Changing an antibody Fv against ribosomal protein uL22

The starting design is an antibody Fv whose heavy-chain and light-chain loops sit around a short loop and the neighbouring helices of its target, the bacterial large ribosomal subunit protein uL22. Every structure and binding effect described here is predicted by computation, and none is measured in a laboratory.

Target sequence: MQATAKQTDIKMTPRKLRRVINEVRGKAAADAMRMLKFMPYFAARVVEHNLTAAIANAAQKFGGRAEELKITEIFADESVTLKRARPRAQGRMYKRFKRTSHLTIKLTKN

Starting design: VH: EVQLVESGGGLVQPGGSLRLSCAASGYISKISFVHWVRQAPGKGLEWVGYNNEGWGEKNYNEKFKGRFTISSDKSKNTAYLQMNSLRAEDTAVYYCSRYDPKYGVDYWGQGTLVTVSS VL: DIQMTQSPSSLSASVGDRVTITCRASQATYGWFAWYQQKPGKAPKLLIYSTSYLATGVPSRFSGSGSGTDFTLTISSLQPEDFATYYCQEFDDDTSTFGQGTKVEIK

Predicted starting complex, target first:
Amino acid sequence: MQATAKQTDIKMTPRKLRRVINEVRGKAAADAMRMLKFMPYFAARVVEHNLTAAIANAAQKFGGRAEELKITEIFADESVTLKRARPRAQGRMYKRFKRTSHLTIKLTKN
Amino acid sequence: EVQLVESGGGLVQPGGSLRLSCAASGYISKISFVHWVRQAPGKGLEWVGYNNEGWGEKNYNEKFKGRFTISSDKSKNTAYLQMNSLRAEDTAVYYCSRYDPKYGVDYWGQGTLVTVSS
Amino acid sequence: DIQMTQSPSSLSASVGDRVTITCRASQATYGWFAWYQQKPGKAPKLLIYSTSYLATGVPSRFSGSGSGTDFTLTISSLQPEDFATYYCQEFDDDTSTFGQGTKVEIK
Repeated sequence: MQATAKQTDIKMTPRKLRRVINEVRGKAAADAMRMLKFMPYFAARVVEHNLTAAIANAAQKFGGRAEELKITEIFADESVTLKRARPRAQGRMYKRFKRTSHLTIKLTKN
Repeated sequence: EVQLVESGGGLVQPGGSLRLSCAASGYISKISFVHWVRQAPGKGLEWVGYNNEGWGEKNYNEKFKGRFTISSDKSKNTAYLQMNSLRAEDTAVYYCSRYDPKYGVDYWGQGTLVTVSS
Repeated sequence: DIQMTQSPSSLSASVGDRVTITCRASQATYGWFAWYQQKPGKAPKLLIYSTSYLATGVPSRFSGSGSGTDFTLTISSLQPEDFATYYCQEFDDDTSTFGQGTKVEIK
């Protein structure tokens, strides 16, 4: 029994997300939530939010509870780079690339 | 049980340097944060900076950049605060603290006094 | 950097009183927010982390709330051991800032 949550177009690089992801991969969802709440990083807030959504999806789909669920897949992908136009030298536009991410979490009940 | 002990405080003249140590005993998870916090006599808490030992990241209060350096030696379970170009306003008790996300607890040392005076 | 304005700077209260301490950030925070208790001659002690979660061993009369720029610490029924100075702290990815402190004194 599996449940998934995905968040797209996160204004954060995949590298920053992966630091948090790597610490919670394979953990019980309840343990991961406790660890995330004590991490003073914005990336931890992002992963926490998506994990909350995945737990809610599991509860709706098959009645899963956070204590019964394991994070079996969690990964970040690079998404479409956000481009911003920036004036420079009086009316000259200068593009600036900004990397964004997709975050996917899969929970499994055995 | 985790205990933190700061050391290396003392009297130093303006312009001098001092290195503080924060030795930990007991188990701390690989993902923990070492913060340095200071408190001038009769004043509030002031954040100096942190070192995330698991990720090798560190940052400083902008007020201290260029003068203070945080480091650690994992083999000795010890964090360091190197303070250079000390001024009278750097006189304070310096604390180290470690947050352990795995157990949801913080640990603080007893503090070490640094006095900068001629 | 974020500026933290803590209020009041001091207050007098009696045992059993409900006490509320506030912190205002100069800009919205999306990071980690905490409250500490400090007694004279002692290191600070974590009370609340991540806005509203009690640290291990902290009595349930302590609670935290807030979002964006406004955060509160509440003591529902003040006890004799609660007379201390309280500090808020925010921590984002780059830096951290403490409030200036609130001294809670016996009336």

Numbering runs sequentially along each chain, without an antibody numbering scheme. The target's Lys37 and Phe38 lie in a helix and face the light-chain CDR-L2 region and heavy-chain CDR-H3. The target loop that follows, Met39 to Tyr41, meets aromatic side chains from both chains, while heavy-chain CDR-H2 reaches the target's Arg19 and Val20. Each step is compared with the parent, meaning the best design so far.

1. Will heavy-chain p.Gly104Thr let the binder engage the target more strongly? Yes, the prediction is stronger engagement. Glycine at this CDR-H3 position has no side chain and only grazes the target's Phe38. Threonine rests against the target's Phe38 and Arg34 and forms a hydrogen bond with the arginine. Its small, branched side chain probably fills space that glycine leaves empty. This design becomes the parent.

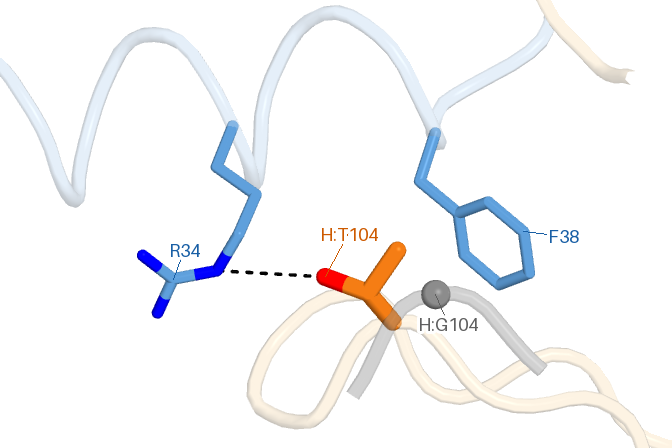
Heavy-chain p.Gly104Thr beside the target's Arg34 and Phe38, with the old side chain gray, the new one orange and target residues blue. The close-ups each come from a single predicted structure, whose polar contacts are dashed; some don't hold up in repeat predictions, and the text doesn't count them.

2. In which direction does heavy-chain p.Thr104Gly + light-chain p.Phe91Tyr shift affinity? Downward; predicted affinity drops steeply, and the binder can no longer be placed reliably. In the parent, heavy-chain Thr104 meets the target's Arg34 and Phe38, and light-chain Phe91, in CDR-L3, lies against the target's Pro40. This variant is simply the starting design with Tyr91, and the starting design docks with Gly104, so suspicion falls on the tyrosine. Its added hydroxyl may find neither room nor a partner near the proline. The parent stands.

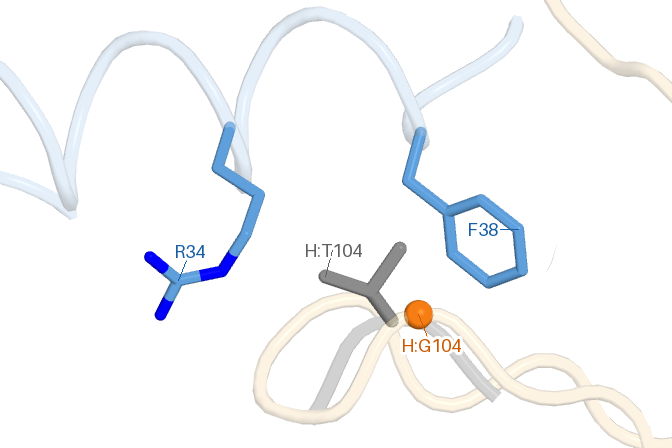
Heavy-chain p.Thr104Gly near the target's Arg34 and Phe38, with the variant laid onto the parent's pose.

3. Does heavy-chain p.Thr104Val make the association less stable? No, predicted stability is about the same. Valine has threonine's branched shape, with a methyl group in place of the hydroxyl. It stays against the target's Phe38 but gives up both the hydrogen bond and the packing with Arg34. Since this costs so little, the gain in step 1 probably comes mainly from covering Phe38. The parent keeps Thr104.

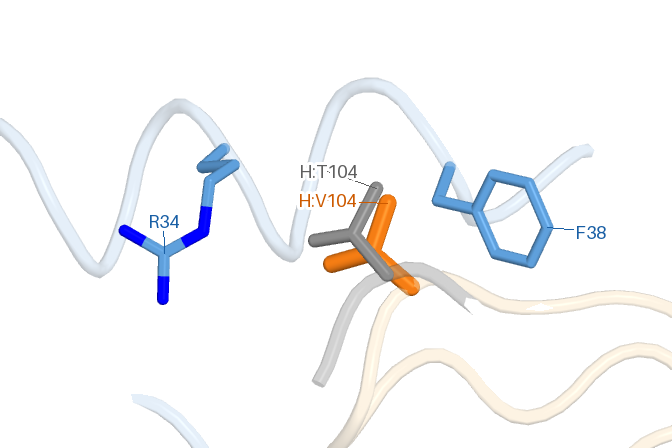
Heavy-chain p.Thr104Val with the target's Arg34 and Phe38.

4. Will light-chain p.Ser50Pro strengthen the binder's hold? No, the predicted hold is far weaker, with no dependable docking. Ser50 begins CDR-L2 and sits against the target's Lys37. Proline restricts the backbone and removes its amide hydrogen, so it may distort a loop whose neighbouring residues, light-chain Tyr49 and Tyr53, also meet that lysine. Serine stays.

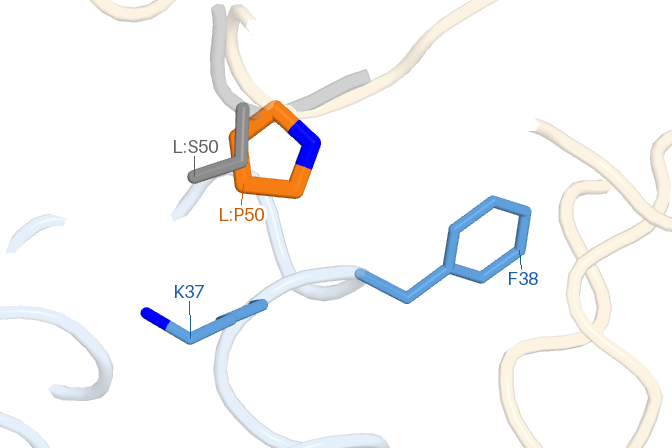
Light-chain p.Ser50Pro near the target's Lys37 and Phe38, with the variant laid onto the parent's pose.

5. Which way does light-chain p.Tyr49Gln move affinity? Downward; computed affinity falls sharply, and the binder's position becomes uncertain. Although Tyr49 is a framework residue, it lies directly against the target's Lys37 and Phe38. A broad aromatic ring suits both the hydrocarbon stem of a lysine and another ring. Glutamine, being slender, flexible and polar, probably cannot supply that surface. The change is dropped.

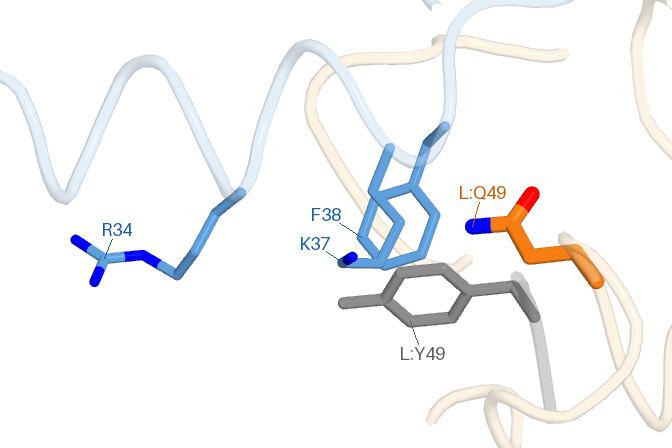
Light-chain p.Tyr49Gln with the target's Arg34, Lys37 and Phe38.

6. Does light-chain p.Tyr49Glu destabilize the complex? Yes, the modelled association is much less stable, and no trustworthy arrangement emerges. A negative charge could in principle pair with the target's nearby Lys37 or Arg34. Like glutamine, however, glutamate removes the ring that covers Lys37 and Phe38, and burying a charge beside a phenylalanine is costly. Opposite charge appears to be no substitute for packing here. Tyr49 remains.

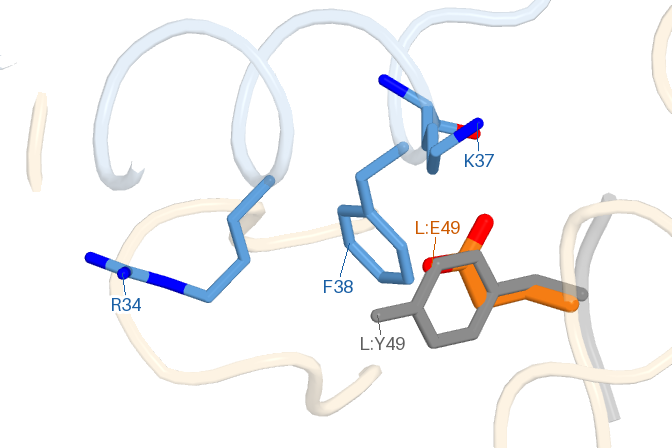
Light-chain p.Tyr49Glu near the target's Arg34, Lys37 and Phe38, with the variant laid onto the parent's pose.

7. Will heavy-chain p.Thr104Arg + light-chain p.Tyr49Gln give a stronger grip on the target? No, the expected grip is far weaker, and the model cannot settle on a placement. Both original residues touch the target's Phe38. Arginine also brings a long, positive side chain close to the target's Arg34, where repulsion is possible. Yet Gln49 alone causes a similar collapse in step 5, so this result shows only that arginine does not rescue it. Neither change is kept.

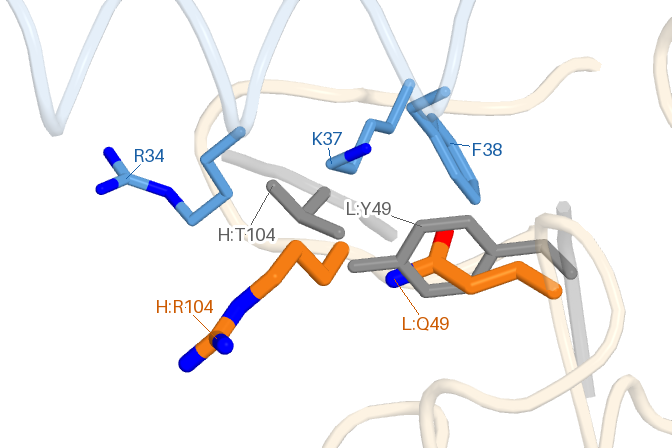
Heavy-chain p.Thr104Arg + light-chain p.Tyr49Gln near the target's Arg34, Lys37 and Phe38, with the variant laid onto the parent's pose.

8. Where does heavy-chain p.Asp100Leu + light-chain p.Tyr49Ile take affinity? Downward; predicted affinity is much lower, again without a credible docked structure. Heavy-chain Asp100 only brushes the target's Phe38, though it might help shape CDR-H3. Isoleucine is hydrophobic but lacks the flat face that light-chain Tyr49 presents to the target's Lys37 and Phe38. The loss fits a need for that ring, but the two changes cannot be separated. The parent is unchanged.

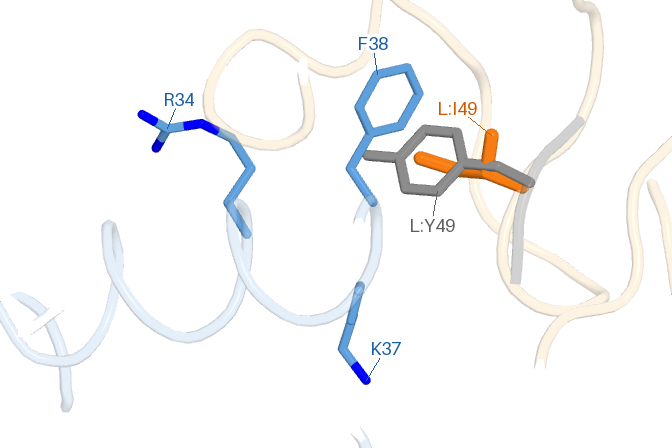
Light-chain p.Tyr49Ile near the target's Arg34, Lys37 and Phe38, with the variant laid onto the parent's pose.

9. Does heavy-chain p.Phe33Gly + p.Pro101Gln make the association less stable? Yes, it is predicted to be far less stable, leaving the binding arrangement unresolved. Phe33, in CDR-H1, covers the target's Pro40 and Tyr41, and Pro101, in CDR-H3, meets the target's Phe38 and Met39 in the starting design. Glycine removes an entire ring, while glutamine puts a flexible polar group in place of a rigid nonpolar one. Either could undermine the fit to this hydrophobic stretch, and neither is tested alone. Both are discarded.

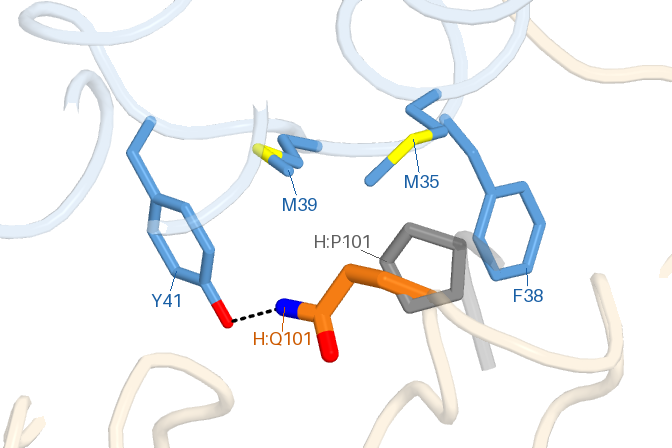
Heavy-chain p.Pro101Gln with the target's Met35, Phe38, Met39 and Tyr41.

10. Will light-chain p.Asp92Tyr + p.Asp93Ser let the binder engage more strongly? Yes, computed engagement is stronger. In the parent, these CDR-L3 residues contribute little directly: Asp92 has no lasting contact, and Asp93 only skims the target's Phe42. Neither replacement touches the target consistently, so their own contacts do not explain the gain. Elsewhere, heavy-chain Lys30 gains a salt bridge with the target's Glu23, and light-chain Asp94 gains a hydrogen bond to the backbone of Phe42. Light-chain Trp32 loses its packing with the target's Phe38, and light-chain Tyr53 its hydrogen bond to Lys37. Removing adjacent negative charges may let the loop settle differently. Both changes pass into the new parent.

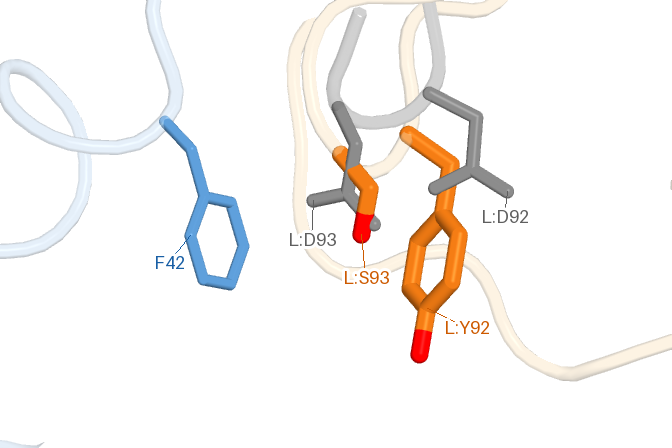
Light-chain p.Asp92Tyr + p.Asp93Ser near the target's Phe42.

11. In which direction does heavy-chain p.Asn52Val shift affinity? Upward; predicted affinity rises. Asn52, in CDR-H2, both touches the target's Tyr41 and hydrogen-bonds to it. Valine keeps only the nonpolar contact, and heavy-chain Glu57 takes up hydrogen bonding to that tyrosine. Heavy-chain Phe33 now reaches the target's Met39 and heavy-chain His35 its Pro40, although the salt bridge from heavy-chain Lys30 to Glu23 disappears. A compact hydrophobic residue beside the ring seems to seat the target loop more snugly. Val52 is carried forward.

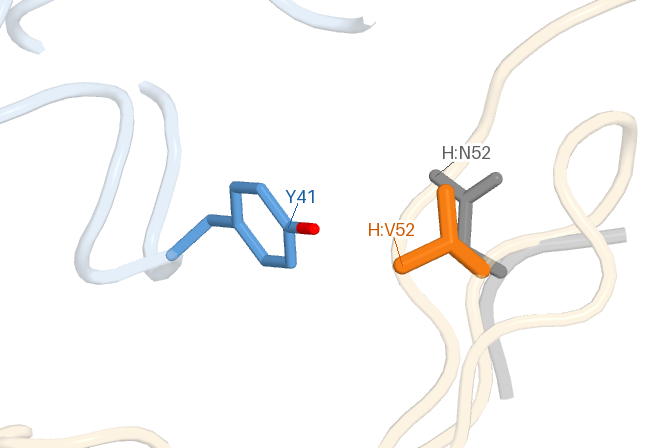
Heavy-chain p.Asn52Val beside the target's Tyr41.

12. Does light-chain p.Phe91Gln loosen the association? Yes, the modelled complex is less stable. Phenylalanine lies against the target's Pro40, whereas glutamine hardly reaches it. Heavy-chain Tyr99 also loses contact with Pro40, heavy-chain Pro101 leaves the target's Met35, and light-chain Trp32 loses its hydrogen bond to the backbone of Lys37. A new hydrogen bond from heavy-chain Tyr50 to the backbone of Pro40 does not make up the difference. Together with step 2, this suggests that the position needs a wholly nonpolar ring. Phe91 stays.

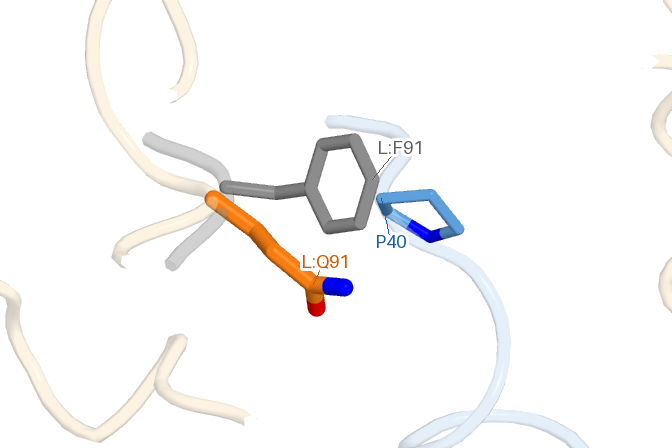
Light-chain p.Phe91Gln at the target's Pro40, with the parent laid onto the new pose.

13. Will light-chain p.Tyr92Asp strengthen engagement? No, the binder is predicted to engage about as strongly. In the current parent, Tyr92 has come to rest against the target's Phe42. Restoring aspartate leaves only a glancing contact, and the hydrogen bond from heavy-chain Glu57 to the target's Tyr41 is lost. Neither interaction therefore seems essential. The result hints that light-chain Ser93 matters more in step 10, though heavy-chain Val52 has since altered the background. The parent retains Tyr92.

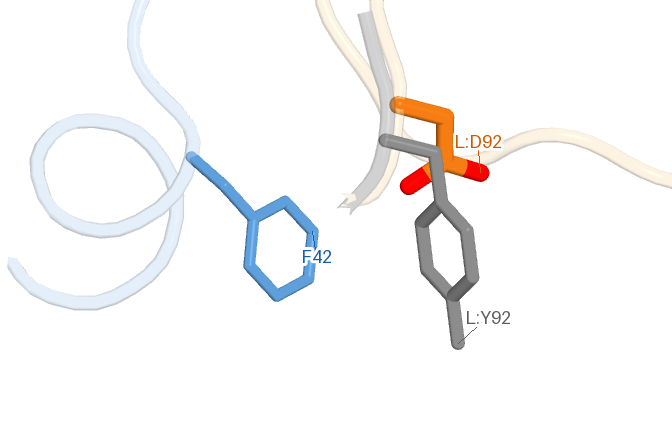
Light-chain p.Tyr92Asp beside the target's Phe42.

14. Which way does heavy-chain p.Tyr99Leu move affinity? Neither way; expected affinity is roughly unchanged. At this CDR-H3 position, leucine touches the target's Phe38 and Pro40 just as tyrosine does, though heavy-chain His35 loses its contact with Pro40. Hydrophobic bulk appears sufficient here, with no particular need for a ring or hydroxyl. With nothing gained, Tyr99 remains.

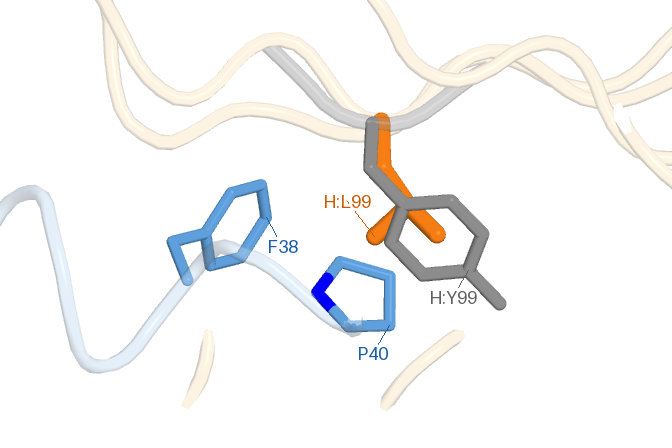
Heavy-chain p.Tyr99Leu with the target's Phe38 and Pro40.

15. Does light-chain p.Asp94Glu make the association less stable? No, computed stability is about the same. Asp94, in CDR-L3, now forms a salt bridge with the target's Lys16, and glutamate preserves it. The flexible lysine can probably accommodate an acid that is one carbon longer. The parent keeps Asp94.

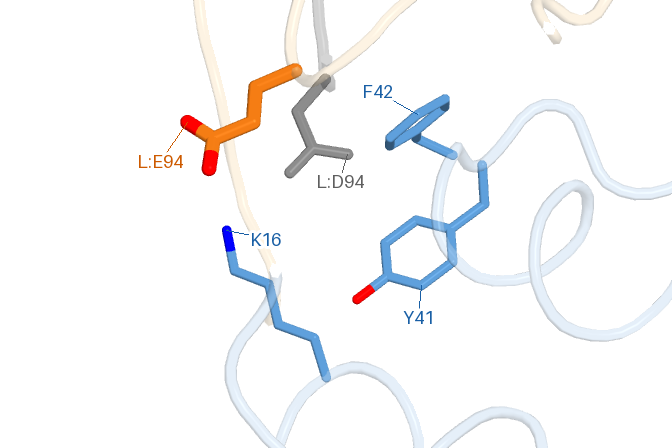
Light-chain p.Asp94Glu with the target's Lys16, Tyr41 and Phe42.

The best design overall is the one from step 11, carrying heavy-chain p.Asn52Val + p.Gly104Thr and light-chain p.Asp92Tyr + p.Asp93Ser. It is predicted to bind far better than the starting design, although its modelled interface is only moderately certain.

Final design: VH: EVQLVESGGGLVQPGGSLRLSCAASGYISKISFVHWVRQAPGKGLEWVGYNVEGWGEKNYNEKFKGRFTISSDKSKNTAYLQMNSLRAEDTAVYYCSRYDPKYTVDYWGQGTLVTVSS VL: DIQMTQSPSSLSASVGDRVTITCRASQATYGWFAWYQQKPGKAPKLLIYSTSYLATGVPSRFSGSGSGTDFTLTISSLQPEDFATYYCQEFYSDTSTFGQGTKVEIK

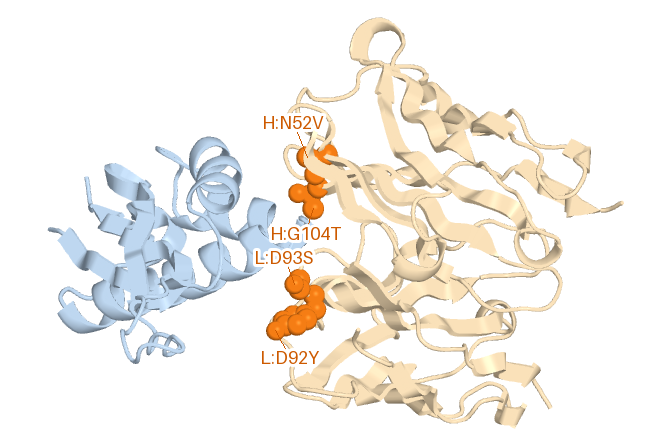
The whole final complex, with the target pale blue, the binder pale orange and the side chains that differ from the start shown as orange spheres.

The predictions favor a binder that encloses the target's Lys37 to Tyr41 in close, largely nonpolar packing. Against Lys37 and Phe38, they favor the ring of light-chain Tyr49, with serine beside it at position 50. Phe38 also suits a small branched residue, threonine or valine, at heavy-chain 104, and tyrosine or leucine at heavy-chain 99. The target's Pro40 is best served by light-chain Phe91, and its Tyr41 by valine at heavy-chain 52. Heavy-chain Phe33 and Pro101 are worth keeping, though they are tested only together.

Around this core, the predictions leave more freedom. Light-chain 92 accepts tyrosine or aspartate alongside Ser93, and either acid at light-chain 94 pairs with the target's Lys16. Heavy-chain Trp55 and Glu57 meet the target's Arg19 in both the starting and final designs, but their importance is untested. The changes to avoid, on these predictions, are loss of the ring at light-chain 49, proline at light-chain 50, polar groups at light-chain 91, and stripping away the nonpolar side chains that surround the target loop.